The target is a TetR/AcrR family transcriptional regulator from Streptomyces.

Target sequence: MVRQERSERTRRNLIRAASTVFDQTGYEGATLAAISDRAQVTKGALFFHFSAKSDLARAVQAEACVTSDAALVKLTRRETPAFETATAMAHALVGLLETDMTVRAGARLAREIRTPDDPSLHCHLNWLDALHGVLDRARSDGSLLPGVDVRAAAVLMLSMITGITSLPRLPVGPASSGPPPPPPPRHAPGPRFPRENGDLWLTRMLHLTRPALSDLPAD

Starting minibinder: MFKEKLKKKLEKVSKKDDEKSQIIALTIILILNLKDILEFQPKKKNKDIIKYLEKNLIKKFFKKYKDPEVQKLFKKAMKNLAKLLKKAIKKK

Folding the sequences together gives this model.
Amino acid sequence: MVRQERSERTRRNLIRAASTVFDQTGYEGATLAAISDRAQVTKGALFFHFSAKSDLARAVQAEACVTSDAALVKLTRRETPAFETATAMAHALVGLLETDMTVRAGARLAREIRTPDDPSLHCHLNWLDALHGVLDRARSDGSLLPGVDVRAAAVLMLSMITGITSLPRLPVGPASSGPPPPPPPRHAPGPRFPRENGDLWLTRMLHLTRPALSDLPAD
Amino acid sequence: MFKEKLKKKLEKVSKKDDEKSQIIALTIILILNLKDILEFQPKKKNKDIIKYLEKNLIKKFFKKYKDPEVQKLFKKAMKNLAKLLKKAIKKK
């Protein structure tokens, strides 16, 4: 009982550490040494749980799928037109990709590992299936325009989600050990680049594409 | 080649805050990621998806936004994407 609980805790700690390392370096750049060091466990303890870097990658992908699927399932329980559920799913996925290191790492791994052993571990395929299902409902409940190709709409939405989250910007993470940077001077010449927000970019992309997909009013 | 040209243009326009630059950036992001997503799907259906997006998004979507640069960029990108997917099908 206690031995099994300690072993499970170590396994979860390794998955969290691996998520951080994979998110920062990608699959090829990650080493088992960096992961064991971050988890503050020996390499022997790591090897007890995972035989190879690819086993850790699969575990990170599985956890990313569990987390993102649970968030999407919650949205399907709401009494709203199904197209609004689809846009809410897109916002939730962008939010997870910005704030959840395991979801971000799992999505990155799915793009980088060219020969996946298990397609169910590819988060973007799970998300595509979920979007397709909810957009099928949107066709049935009339919130999707007649004649819209449901699969094309799902591919379009997933492209927005993955594309927005791959824009070059600094991740928003814990504050550094020093004080936060000062705000920019108000008198600075020309406009300053605002902090990029995936939610804002997605709203703009949906605004551009929504007239081809739905009669429902935006926001 | 084409992908690298789009990435360079994305870097330039993403630094600007005007609406036209934002529309161009969003269009490039969409194009770059459509390719990646379609490569994980059955290739026969990908032609139908590309045809639908080209005809219907250009026809309905960009009519409201009368910006010929955006319409030209999207149309050219979808044709190049269809060409690349045809090559991938031949190679298996």

All structures and effects on binding described here come from computation, and none has been measured.

## Round 1: L26Q, L38I, K60Q

Together, L26Q, L38I and K60Q score far below the starting design. Binder L26, on helix 2, originally rests against target W201, R204 and M205, while L38 meets target V155 and K60, on helix 3, meets target A212. The variant cannot be placed reliably on the target. A polar glutamine in the largely greasy surroundings of position 26 is a plausible cause, though any of the mutations could contribute.

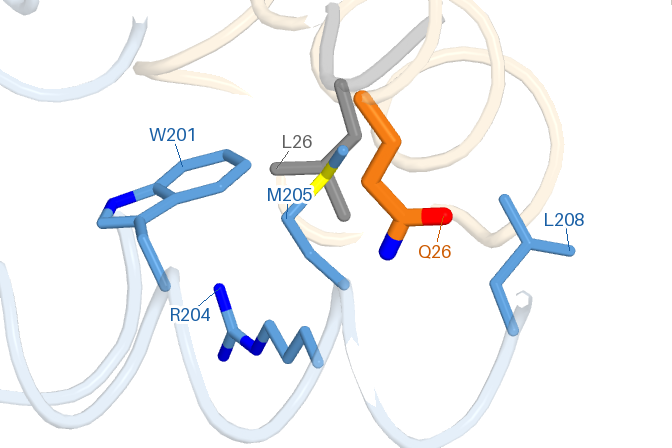
L26Q near target W201, R204, M205 and L208, with the old side chain gray, the new one orange and target residues blue. In every panel, a dashed line is a polar contact in that particular model; only those that persist from model to model count as bonds in the text.

## Round 2: I49S, Y52I

The helix 3 pair I49S and Y52I is computed to be strongly unfavorable. Binder I49 covers target R151, A152 and V155, and Y52 lies along target V148, D149 and A152, hydrogen bonding to the D149 backbone. Serine gives up nonpolar bulk, and isoleucine has neither a ring nor a hydroxyl. Either loss could explain why no dependable binding mode emerges.

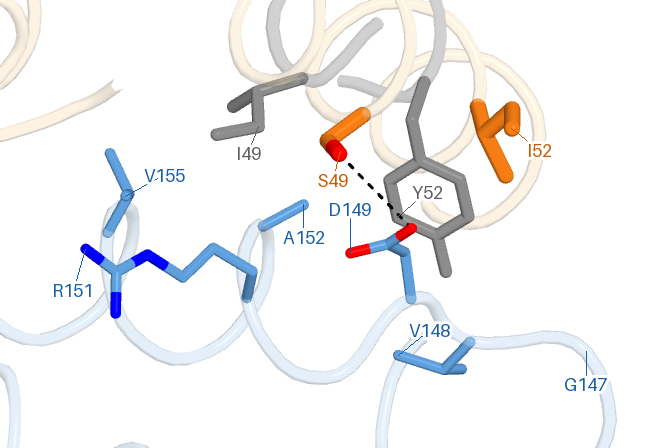
I49S and Y52I beside target V148, D149, R151, A152 and V155.

## Round 3: I23F, L57Q

With I23F and L57Q, the design comes out far behind in the prediction. Binder I23 only grazes target L208, while L57 makes a hydrophobic contact with target L156. The new complex is too uncertain to interpret. Glutamine may suit that leucine neighbor poorly, or the larger phenylalanine may crowd its surroundings.

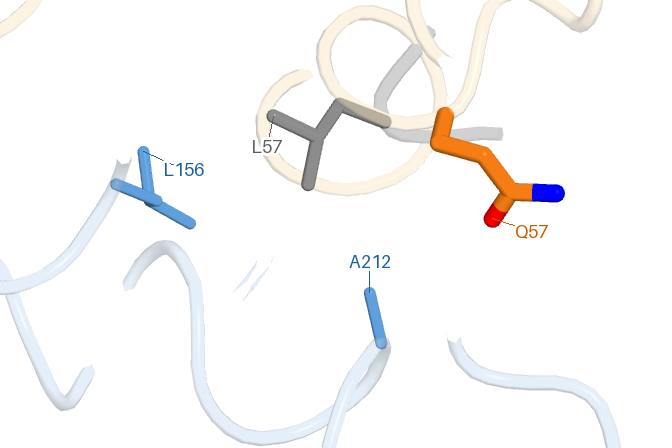
L57Q near target L156 and A212, with the variant overlaid on the earlier design's pose.

## Round 4: K15E, L34F

K15E plus L34F scores below the running best, still the starting design. Binder position 15 goes from no lasting contact to brushing target P171 and P174. At position 34, leucine touches target S159, and phenylalanine extends to V155 and L156 too. Binder D17 gains a salt bridge to target R204, but L26 loses target W201 and R204. The ring may nudge helix 2 out of place, although the charge reversal could also matter.

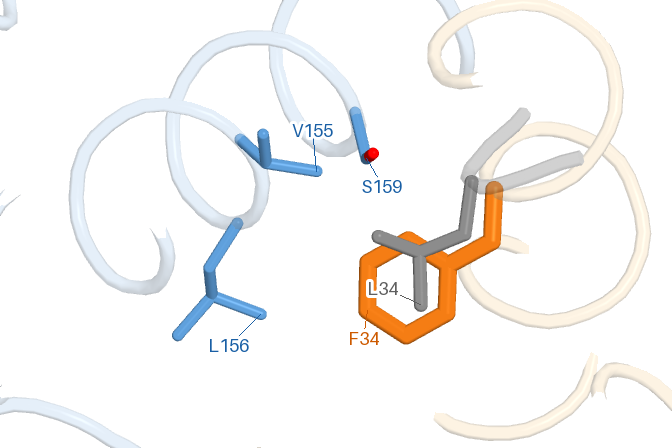
L34F against target V155, L156 and S159.

## Round 5: L57R

On its own, L57R is computed to be unfavorable. The binder leucine that meets target L156 becomes a long, charged side chain, and the model no longer settles on a convincing complex. Together with round 3, this suggests that position 57 prefers a nonpolar residue.

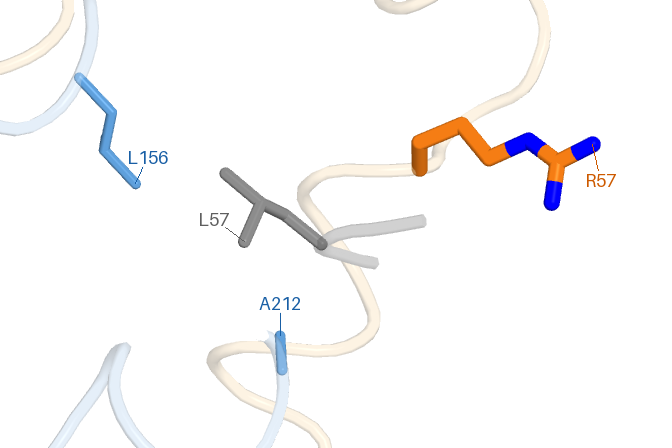
L57R near target L156 and A212, superimposed on the pose of the earlier design.

## Round 6: L10V, I29P, K64S

The combination of L10V, I29P and K64S scores far below the running best. Binder I29 nestles against target G163, L167 and M205, L10 skims target L167, and K64 leans on target P211. No trustworthy pose remains. Proline is the natural suspect because it lacks the backbone NH needed in the middle of helix 2, but its effect is not isolated.

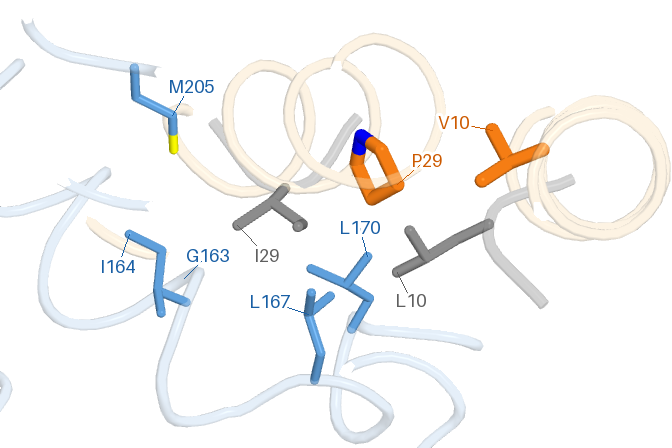
I29P and L10V near target G163, I164, L167, L170 and M205.

## Round 7: E39I, F61G

E39I with F61G comes out ahead in the prediction and becomes the running best. Neither residue at binder position 39 keeps in touch with the target. F61 sits against target L208 and T209, whereas glycine only brushes L208, P211 and A212.

Elsewhere, binder S14 and A25 pick up target W201, and E11 reaches target P168. Binder L26 loses target W201 and R204, and L34 loses target S159. The binder seems to reseat itself, but the contacts do not show which mutation helps.

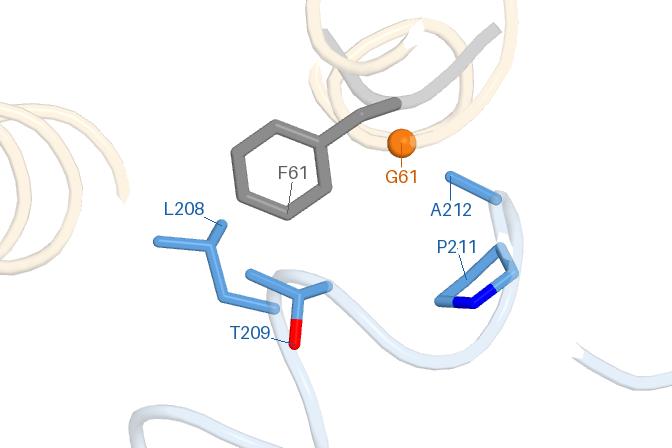
F61G beside target L208, T209, P211 and A212.

## Round 8: I29Y, Y52L

The prediction puts I29Y with Y52L far behind the running best, and the binder's placement becomes uncertain. Tyrosine may be too large for the space binder I29 fills by target G163, L167 and M205. Leucine at position 52, meanwhile, cannot make tyrosine's hydrogen bond to the target D149 backbone. Both ends of the interface change, so the cause stays open.

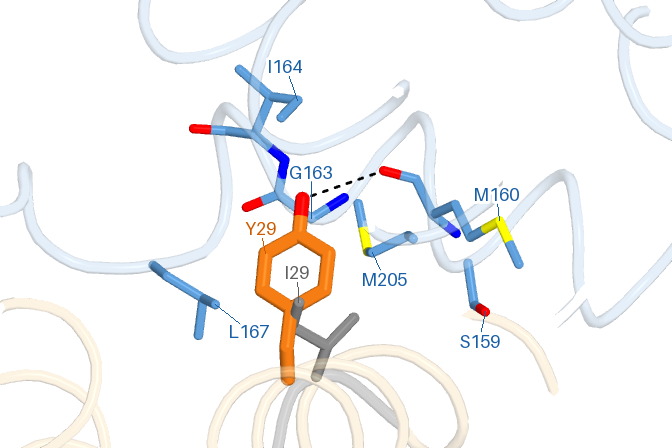
I29Y among target S159, M160, G163, I164, L167 and M205.

## Round 9: N56R

N56R scores above the running best and is carried forward. On binder helix 3, asparagine only just reaches target A212, while arginine hydrogen bonds to its backbone. The extra length and a good hydrogen bond donor at the tip probably account for the gain. Compared with round 5, this shows how differently arginine can fare at adjacent positions on a helix.

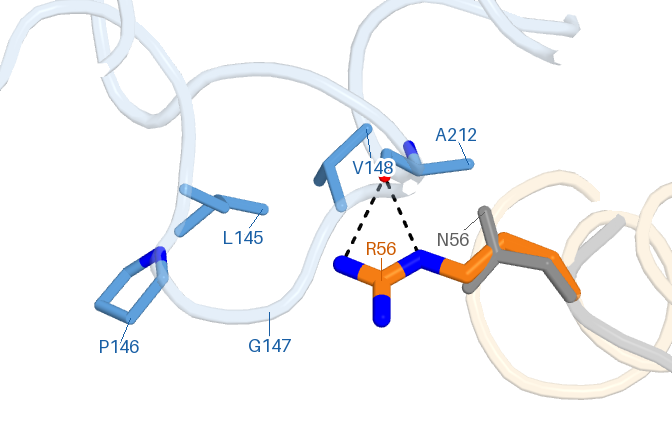
N56R near target A212 and the loop from L145 to V148.

## Round 10: I37T, F40Y

I37T and F40Y together score about level with the running best and are not kept. Binder I37 contacts target L158 and S159; threonine retains L158, adds V155 and hydrogen bonds to S159. F40 lies against target H124 and L125; tyrosine retains L125 and hydrogen bonds to H122. The new bonds may merely repay the cost of taking hydroxyls out of water.

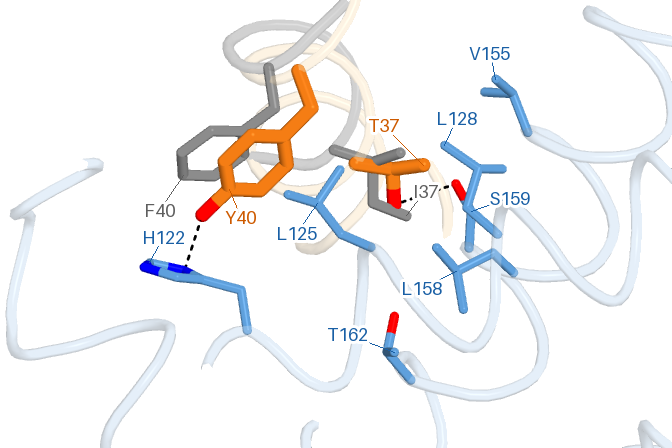
I37T and F40Y with target H122, L125, L128, V155, L158 and S159.

## Round 11: K15Q, F40Y

Pairing K15Q with F40Y is computed to be roughly neutral, so the running best stands. Binder position 15 stays clear of the target with either side chain. This time Y40 leaves target H124 and L125 for P116, which suggests that the ring has no single preferred resting place.

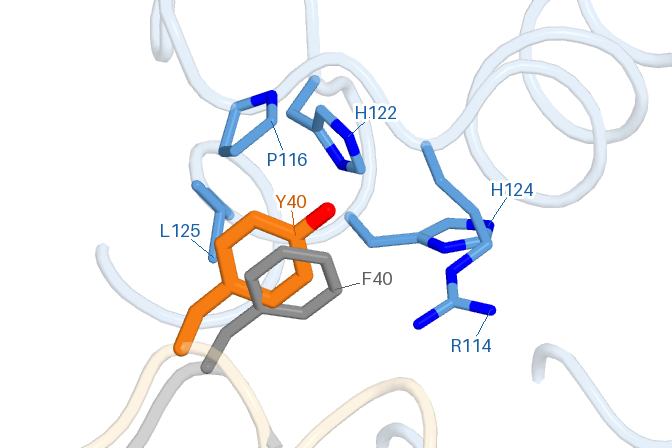
F40Y near target R114, P116, H122, H124 and L125.

## Round 12: E11Y, K60N

E11Y and K60N come out behind in the prediction. Binder position 11 trades target P168 for P171, and position 60 still meets target A212. Binder L10, L26 and L30 even gain contacts, with target L170, T209 and L156 respectively. These changes do not explain the decline, and they show that added contacts need not improve a design.

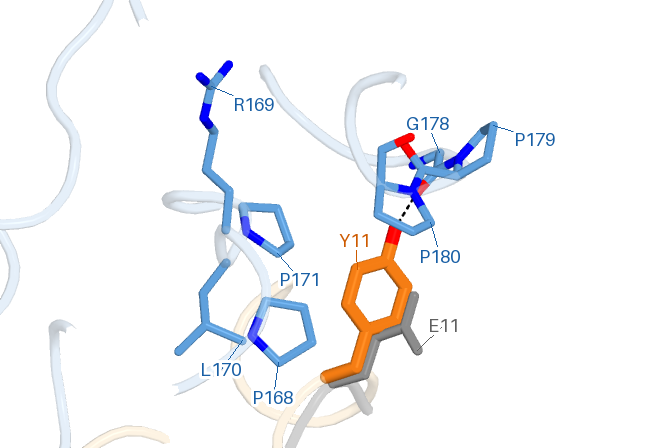
E11Y beside the target loop containing P168, R169, L170 and P171.

## Round 13: I49T

I49T scores about the same as the running best and is set aside. Binder isoleucine spans target R151, A152 and V155. Threonine gives up V155, keeps A152 and hydrogen bonds to R151, which binder Q41 now touches too. The polar bond plausibly offsets the lost hydrophobic contact. Threonine also keeps the branched shape that serine lacks, though the serine in round 2 is accompanied by Y52I.

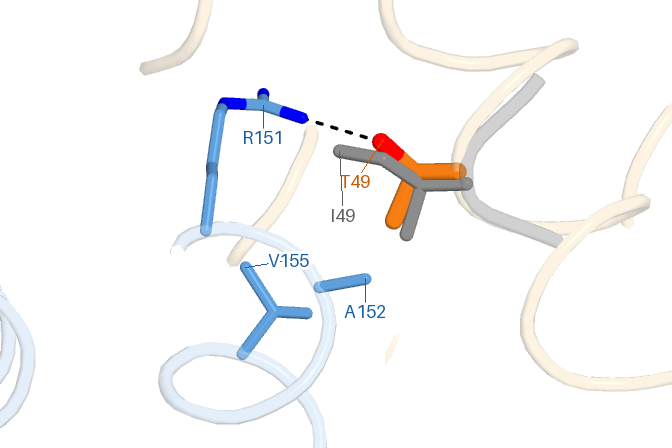
I49T against target R151, A152 and V155.

## Round 14: K7A, A25G

The prediction barely moves with K7A and A25G, and neither is kept. Binder position 7 loses a faint contact with target S166, and removing the methyl at position 25 leaves only a light touch on target W201. Binder I29 now reaches W201 and Q22 reaches target M205, so neighbors may be compensating.

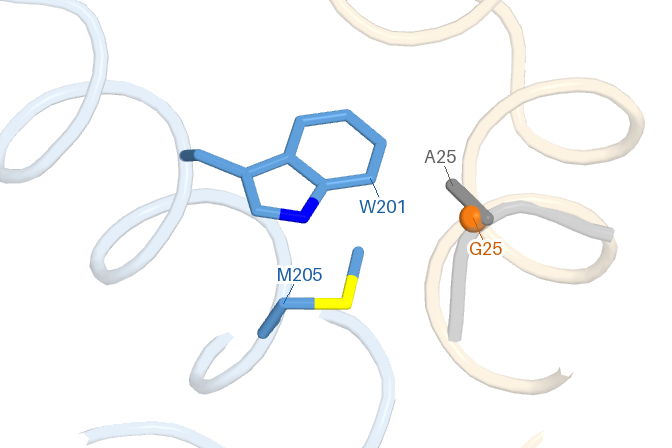
A25G next to target W201 and M205.

## Round 15: S14V, F40Y, G61F

Combined, S14V, F40Y and G61F are computed to be favorable, and this becomes the running best. Binder V14 meets target W201 as serine does, but offers the indole ring a more hydrophobic partner. Y40 holds the same target H124 and L125 contacts as phenylalanine, and the restored F61 just grazes target L208.

Binder L26, L30 and L34 gain target T209, L156 and V155 respectively, while E11 loses target P168 and I29 loses target M205. Since F40Y appears in two neutral rounds, S14V or G61F is the likelier source of the gain, but neither is tested alone.

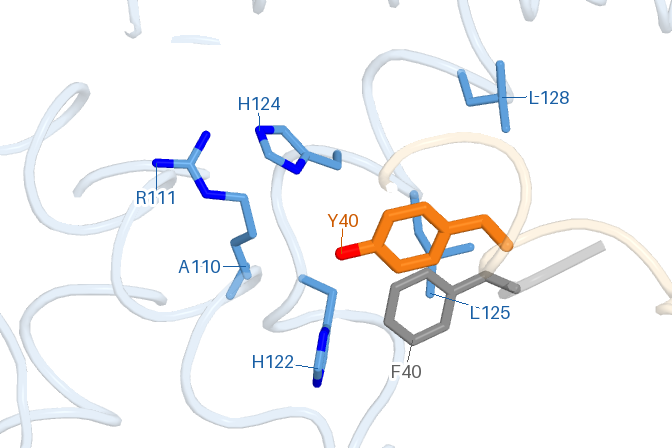
F40Y near target R111, H122, H124, L125 and L128.

## Round 16: K7R, Y52F

K7R with Y52F scores below the running best. Binder R7 adds only a glancing contact with target P168. F52 stays against target V148 and A152 but loses tyrosine's hydrogen bonds to the G147 and D149 backbone. Binder I37, L38 and L53 also lose target L128, V155 and A152 respectively. The hydroxyl probably anchors this end of the interface, although K7R may contribute.

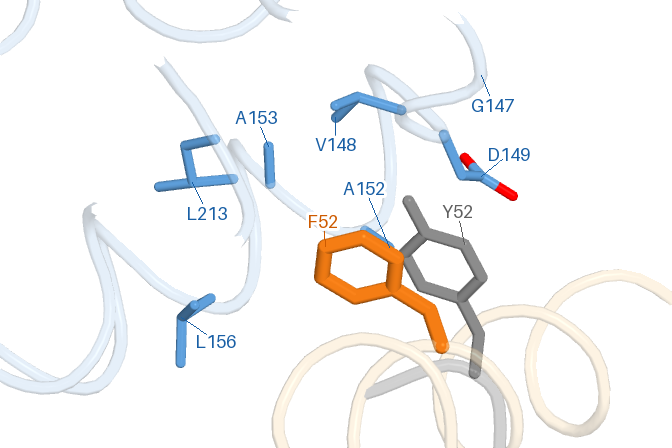
Y52F beside target G147, V148, D149 and A152.

## Round 17: L30I, Y52L, K64R

L30I, Y52L and K64R leave the design far behind in the prediction, without a credible bound arrangement. Binder L30 and K64 previously meet target L156 and P211, and their replacements are fairly conservative. Y52L removes both the ring and the hydrogen bonds to the target G147 and D149 backbone, making it the leading suspect, in line with rounds 2 and 8.

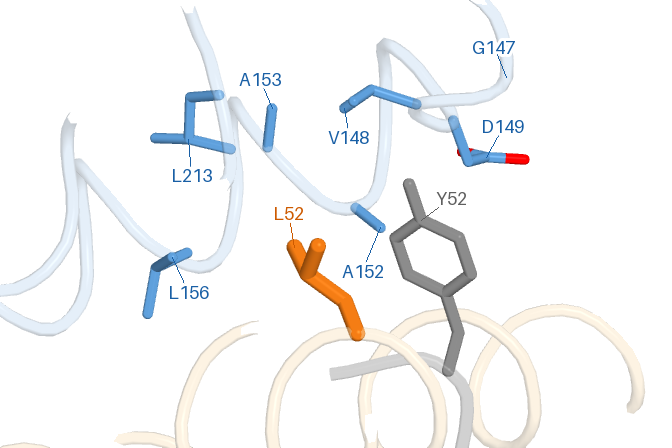
Y52L near target G147, V148, D149, A152 and L156.

## What the predictions favor

The best design overall comes from round 15: MFKEKLKKKLEKVVKKDDEKSQIIALTIILILNLKDILIYQPKKKNKDIIKYLEKRLIKKFFKKYKDPEVQKLFKKAMKNLAKLLKKAIKKK

It carries S14V, E39I, F40Y and N56R, with position 61 back to phenylalanine. It scores far above the starting design, and its interface is modelled with confidence.

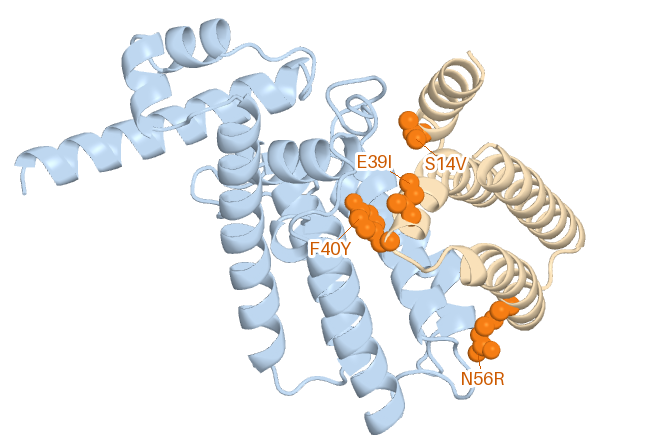
The final complex, with the target pale blue, the binder pale orange and side chains that differ from the start as orange spheres.

The predictions favor a mostly aliphatic face on binder helices 2 and 3. Binder L26, I29, L30, L34, I37, L38 and L53 cover the target helix from A152 to G163 and the nearby M205, L208 and T209. Position 57 appears to need a nonpolar side chain, and V14, Q22 and A25 gather around target W201.

Around this core, the predictions favor polar groups that reach the target's backbone: binder R56 to target A212, and binder Y52 to target G147 and D149. Every variant lacking Y52 falls behind, although each carries other mutations. There is more latitude at binder position 49, which accepts threonine, and apparently at 37 and 40, where threonine and tyrosine are tolerated together.

Avoid arginine at 57 and the loss of tyrosine at 52. On evidence from combined mutations only, also be wary of glutamine at 26 or 57, proline or tyrosine at 29, and phenylalanine at 34.